The target is a GNAT family N-acetyltransferase from Paenibacillus: MKIAFEIKVPEAEAFFGLMNEAADANARYEALLSAGPNVIAAYDGEKLVGVGAGGDVTVHPAYLRRDIEHNMKKLVRW

The starting antibody Fv, with VH and VL each numbered sequentially: VH: EVQLQQSGAELVKPGASVKLSCTASGFNITNDQIHWVKQRPEQGLEWIGRIVLKTGTTRYDPKFQGKATITADTSSNSAYLQVSSLTSEDTAVYYCARLEINLLAMDYWGQGTSVTVSS VL: DIQMTQTTSSLSASLGDRVTISCRASQDVSYDVNWYQQKPDGTVKLLIYYTSKLFSGVPSRFSGSGSGTDYSLTISNLEQEDVATYFCQQDYELPFTFGGGTKLEIK

Computed backbone of the complex, before any changes:
């Protein structure tokens, strides 16, 4: 399995899928849109499995024990 | 193969500014960052800052804020480092390096540009 | 800022030797350590990233290890082309910081 990082705001459908009904999902997506060029997205194929901006990182629960979170935190800081 | 070609050596006077170039071939600007590193014998290697080619956004080591300015021109696959208000402390070799975000490392380095600040 | 310390500034060894270069971080850097080779002509090349991952094209006689604050680069079967200065570097946080370098010479 190979995770691909991209500098982009993910599509809304993918983001809300990742949030899995989190109460603050709408507010967080608006924050991503405002962060624009500073957003890092992580994909497993076409599946959004991580997103980060401004020091905040969210990783899909099934992917939490991989290096994705660590690498995302680095990329958002860099 | 990725290659970074840097501009030639500079001999400059104190108080002036210098603009160094770093031209890349064989890479894609979508995910690349260009980092700049200063090397002096007594200070070793010092990270100056970086630019994200896709977005033009920059980060600097605070001690170079105001001293160094990093820019890019994606149409020429080039990044630039301007060093202003030159002093003897700025005499160094300056390297550019590519960071590809899926490797998460500075994998290819330019050959370095020597800058000598002399009265 | 995270300090990276290479206490050995120069090292002399013979062809065929195994040498180990140490690097210590001022705090836990969670394997975020890279190693670079700088040849006498100034050429810089990535050798190892993320503690132990060998960069493409680098001879397998180079290896890296470590955890927490303590990291090392090992060169097995030393060859003449290995005459260089070796730098560790952390990329755990900005600013990126480098060790002072270890100059390797052949006796």
């Amino acid at each position: 399995m190979k995770i691909a990082f991209e500098i982009k705001v993910p599509e809304a459908e993918a983001f809300f899928g990742l949030m899995n009904e989190a109460a603050d999902a709408n507010a967080r997506y608006e924050a991503l849109l405002s962060a624009g060029p500073n957003v890092i997205a992580a994909y497993d194929g076409e599946k959004l499995v991580g997103v980060g901006a401004g020091g905040d990182v969210t990783v899909h629960p099934a992917y939490l024990r991989r290096d994705i979170e660590h690498n995302m935190k680095k990329l958002v800081r860099w | 193969e990725v290659q970074l070609q840097q501009s030639g050596a500079e001999l400059v006077k104190p108080g002036a500014s210098v603009k160094l170039s770093c031209t890349a071939s064989g890479f894609n600007i979508t995910n690349d960052q260009i980092h700049w590193v200063k090397q002096r014998p007594e200070q070793g290697l010092e990270w100056i800052g970086r630019i994200v080619l896709k977005t033009g956004t920059t980060r600097y080591d605070p001690k170079f804020q105001g001293k160094a300015t990093i820019t890019a021109d994606t149409s020429s696959n080039s990044a630039y480092l301007q060093v202003s208000s030159l002093t003897s402390e700025d005499t160094a070799v300056y390297y550019c390096a590519r960071l590809e975000i899926n490797l998460l490392a500075m994998d290819y380095w330019g050959q370095g540009t020597s800058v000598t600040v002399s009265s | 800022d995270i300090q990276m310390t290479q206490t050995t500034s120069s090292l002399s060894a013979s062809l065929g030797d195994r040498v180990t270069i140490s690097c210590r971080a001022s705090q836990d850097v969670s394997y975020d350590v890279n190693w670079y080779q700088q040849k006498p002509d100034g050429t810089v090349k990535l050798l190892i990233y993320y503690t132990s991952k060998l960069f493409s094209g680098v001879p397998s006689r180079f290896s890296g290890s470590g955890s927490g604050t303590d990291y090392s680069l090992t060169i097995s079967n030393l060859e003449q082309e290995d005459v260089a200065t070796y730098f560790c570097q952390q990329d755990y946080e900005l600013p990126f910081t480098f060790g002072g370098g270890t100059k390797l010479e052949i006796k």

All structures and binding changes here come from a computational model, not from measurement.

Carrying VH I101->H, VH N102->Y and VL D32->T, the binder is predicted to attach less firmly. In CDR-H3, I101 packs against target F5, E6 and L75, whereas histidine lies against A4 and forms a backbone hydrogen bond with F5. Tyrosine trades N102's hydrogen bond to the F5 backbone for packing on target K2, I3 and A4. In CDR-L1, threonine still touches target K74 but loses aspartate's salt bridge to it and its hydrogen bond to H70. Any of these losses could contribute, and the starting design remains the parent.

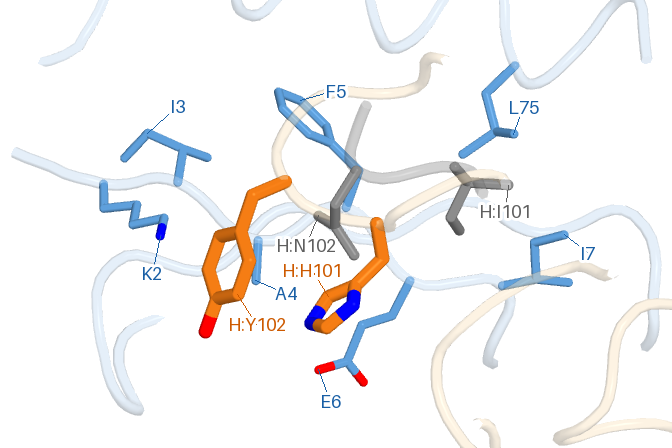
VH I101->H and N102->Y near target A4, F5 and L75, with old side chains gray, new ones orange and target residues blue. Throughout, dashed lines are the polar contacts of just the one model drawn; only those that persist from model to model count as bonds in the text.

VL S30->D is predicted to be neutral for binding. This CDR-L1 serine only grazes target H70, while aspartate packs against it and forms a hydrogen bond. The cost of stripping water from a carboxylate may offset the new contact. The mutation is not kept.

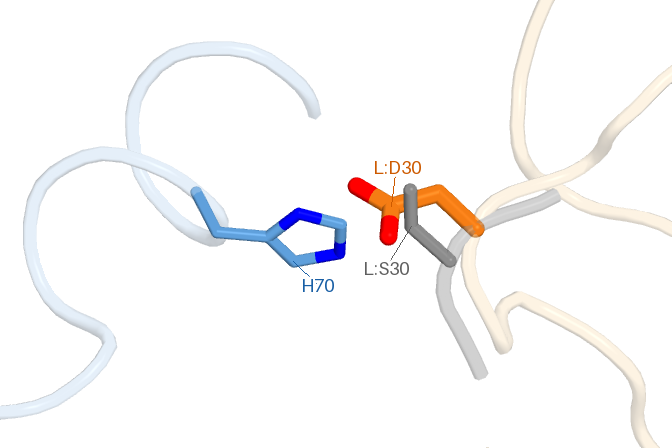
VL S30->D beside target H70.

The VH L99->T variant probably binds worse, by the model's estimate. Both side chains touch target W78 from CDR-H3, but threonine is shorter and more polar, and likely covers the indole ring less well. Nearby VH L104 also loses its contact with target F5. Leucine stays.

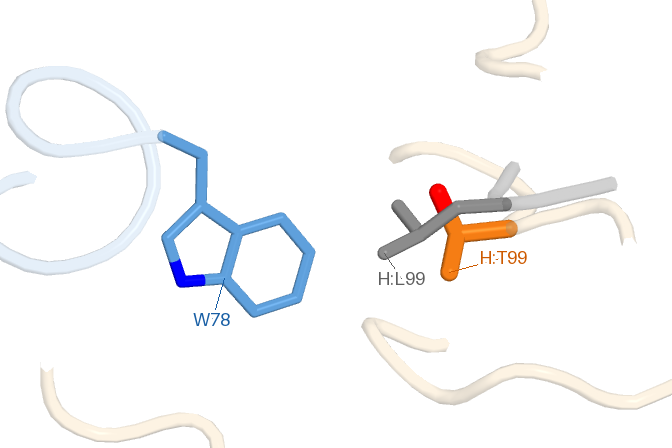
VH L99->T beside target W78.

Relative to the parent, VH T55->S, VL S30->D and VL Y92->L together seem to favor complex formation in the model. In CDR-H2, serine preserves the packing on target P37. VL D30 now forms a salt bridge with target R66 and rests against H70. In CDR-L3, leucine gives up tyrosine's packing on H70 but retains the backbone hydrogen bond to target R77. VH N102 also gains packing on target F5. Since D30 alone was neutral and the others are not isolated, no single mutation can be credited. All three enter the new parent.

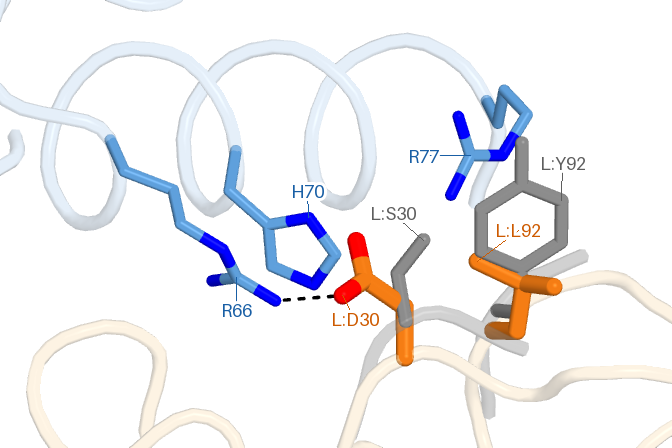
VL Y92->L and S30->D with target R66, H70 and R77.

Put simply, VL L92->D is expected to make the binder stick less tightly. The hydrogen bond to target R77 uses the binder's backbone and survives, so the contacts do not explain the decline. A further negative charge beside VL D91 may be unwelcome. The parent is unchanged.

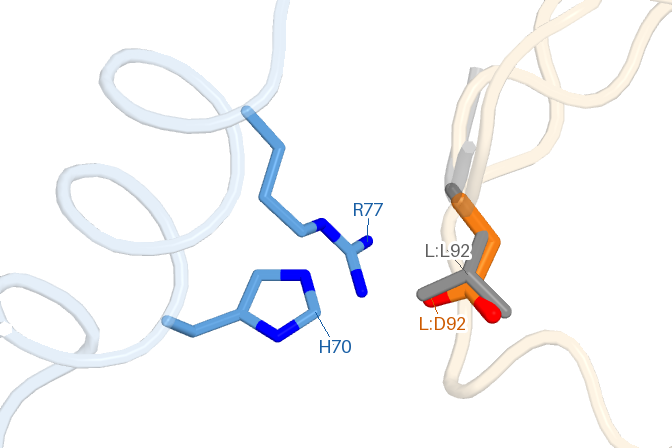
VL L92->D near target H70 and R77.

Carrying VH L99->K, the binder is expected to attach far less firmly. Leucine packs on target W78, but with lysine the model finds no reliable binding arrangement. Together with the threonine result, this suggests that the position needs hydrophobic bulk and tolerates a charge poorly. Lysine is discarded.

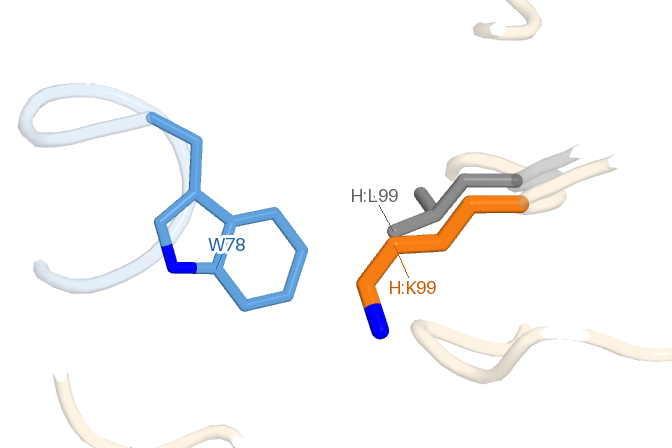
VH L99->K with target W78.

VL D32->S is computed to be unfavorable for binding. Aspartate forms a hydrogen bond with target H70 and a salt bridge with K74, both on a helix. Serine offers only a hydrogen bond to K74, apparently a poor substitute for a charged group that engages both residues. D32 is retained.

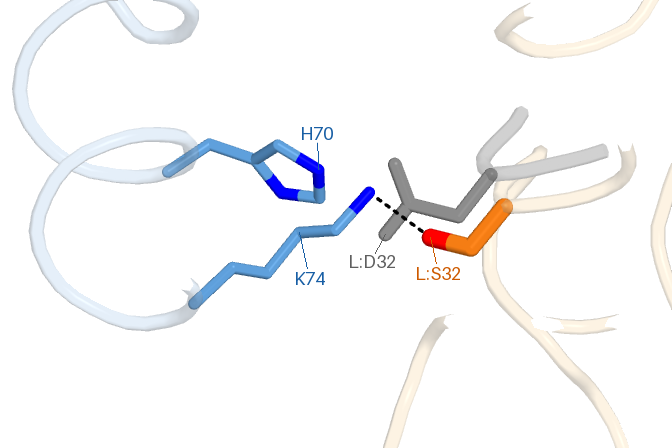
VL D32->S with target H70 and K74.

The VH Q33->F variant probably binds better, according to the model. Glutamine in CDR-H1 scarcely reaches target W78, whereas phenylalanine packs against target I7 and L75. These nonpolar side chains, one from a strand and one from a helix, suit an aromatic ring, and burying them plausibly outweighs the lost packing of VH N102 on target F5. This variant becomes the parent.

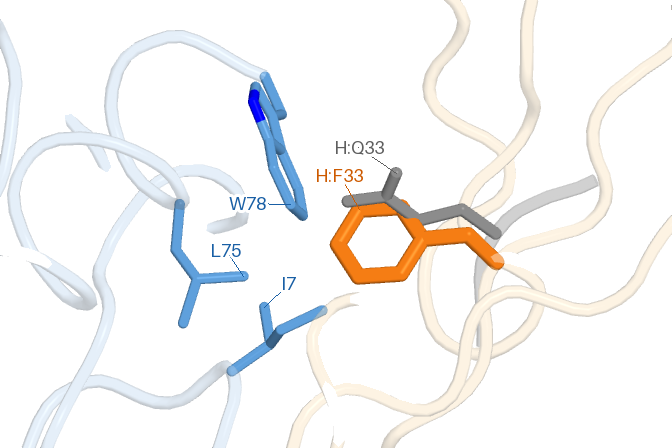
VH Q33->F among target I7, L75 and W78.

Relative to the parent, VL Y50->N seems to leave predicted complex formation unaffected. The CDR-L2 tyrosine leans on target H70, and asparagine makes no lasting contact. That packing therefore appears to contribute little. The parent keeps its tyrosine.

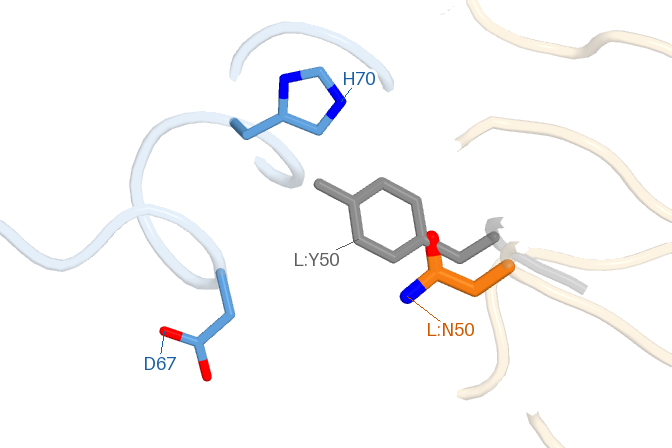
VL Y50->N near target D67 and H70.

Put simply, combining VL D32->L, D91->N and L92->R is predicted to make the binder stick far less tightly. In the parent, both aspartates form salt bridges with target K74, and D91 also contacts W78. The variant removes both charges and adds a positive one near target K74 and R77. No dependable complex emerges. Lost charge complementarity is a likely cause, though the three effects cannot be separated, and none of the mutations is kept.

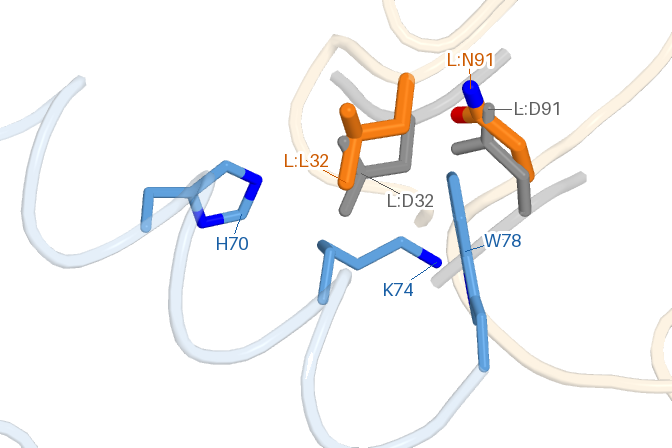
VL D32->L and D91->N with target H70, K74 and W78.

Carrying VL L92->S, the binder is predicted to attach with about equal firmness. The backbone hydrogen bond to target R77 persists, and VH N31 gains one to the backbone of target I7. Side-chain size seems to matter little at VL 92, which points to charge as aspartate's drawback. L92 remains.

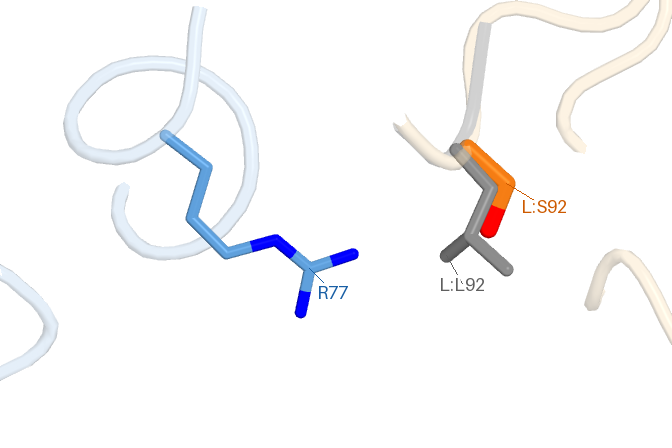
VL L92->S beside target R77.

VH T30->M is neutral for binding in the model. Neither side chain at this CDR-H1 position holds a steady contact with the target, so methionine's larger nonpolar surface apparently has nothing to bury against. It is not carried forward.

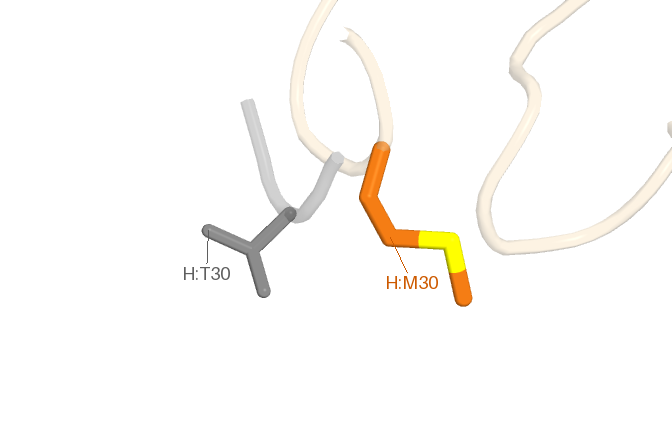
VH T30->M, with the old binder laid onto the new pose and no target residue close enough to draw.

The VH K54->R variant probably binds about equally, as modelled. The CDR-H2 lysine donates a hydrogen bond to the backbone of target I7, which arginine only brushes. Elsewhere, VL D30 gains a hydrogen bond to target H70, while VH L104 and VL Y50 lose packing on target K74 and H70, respectively. These changes may cancel, or each may be minor. Lysine stays.

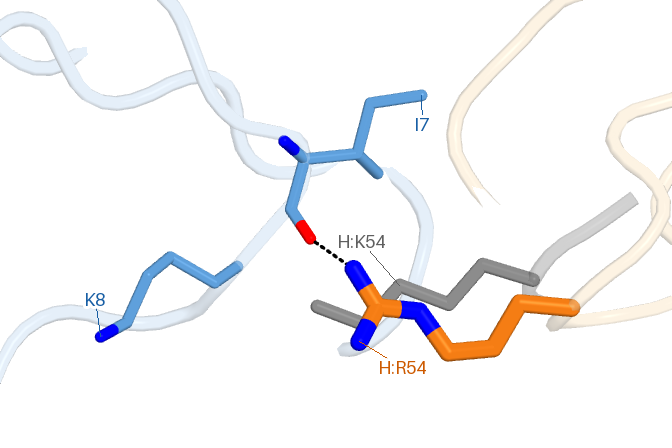
VH K54->R near target I7 and K8.

Relative to the parent, VH R59->M, I101->L and N102->Y are predicted to strongly disfavor complex formation. R59 in CDR-H2 forms hydrogen bonds with the backbone of target R77 and W78, which methionine cannot replace. Leucine at VH 101 keeps target F5 and I7 but loses E6 and L75. Tyrosine again forfeits N102's hydrogen bond to target F5, touching only K2. Both variants containing Y102 fare worse, but neither isolates it. The parent stands.

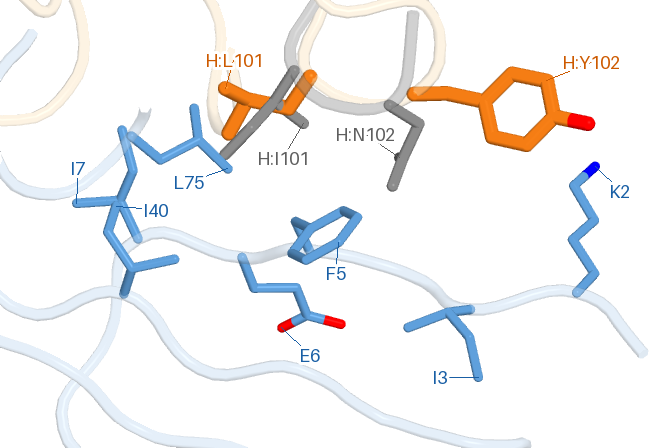
VH I101->L and N102->Y near target K2, F5, E6, I7 and L75.

Put simply, VH L53->P is expected to make the binder stick more tightly. Neither residue makes steady contact with the target, but neighboring VH S55 and T57 gain hydrogen bonds to target N38, while VL D30 and Y50 lose their packing on target H70. Proline restricts the backbone and may hold CDR-H2 in a shape suited to the target loop bearing N38. The mutation is kept.

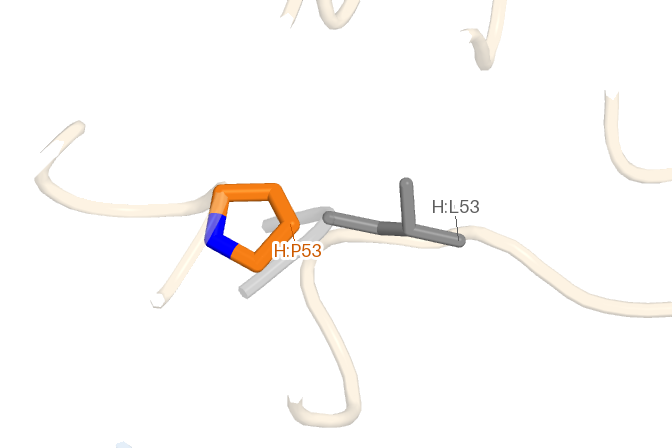
VH L53->P, with no target residue close enough to draw.

The best design carries VH Q33->F, L53->P and T55->S with VL S30->D and Y92->L, and is predicted to bind far better than the starting Fv: VH: EVQLQQSGAELVKPGASVKLSCTASGFNITNDFIHWVKQRPEQGLEWIGRIVPKSGTTRYDPKFQGKATITADTSSNSAYLQVSSLTSEDTAVYYCARLEINLLAMDYWGQGTSVTVSS VL: DIQMTQTTSSLSASLGDRVTISCRASQDVDYDVNWYQQKPDGTVKLLIYYTSKLFSGVPSRFSGSGSGTDYSLTISNLEQEDVATYFCQQDLELPFTFGGGTKLEIK

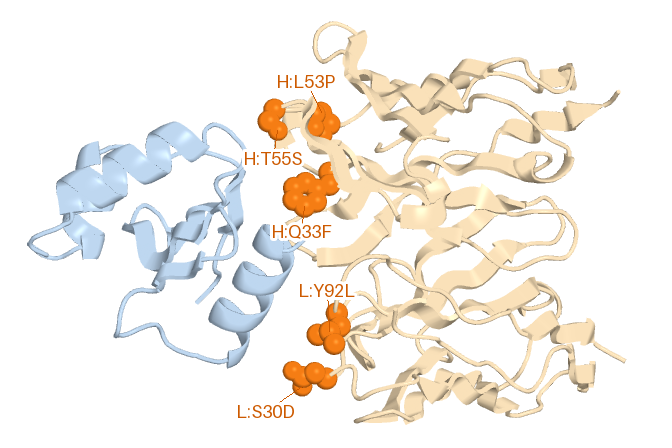
The final complex, with the target pale blue, the binder pale orange and side chains that differ from the start as orange spheres.

The predictions favor a binder that covers the target's hydrophobic patch of F5, I7, L75 and W78 with substantial nonpolar side chains. An aromatic ring at VH 33 and leucine at VH 99 have the most direct support, while VH I101 and L104 and VL L94 and F96 complete the packing. Beside this patch, target K74 is best met by acidic residues at VL 32 and 91.

The favored design also supplies hydrogen bonds to the target backbone, from VH N102 to F5 and from VH R50 and R59 to the chain end at R77 and W78. Small hydroxyl side chains at VH 55 and 57 reach target N38, apparently helped by proline at VH 53. VH 30, VH 54, VL 50 and VL 92 tolerate some variation. The predictions argue against threonine or lysine at VH 99, loss of the charge at VL 32 and aspartate at VL 92, and, less certainly, against replacing VH I101 and N102 together.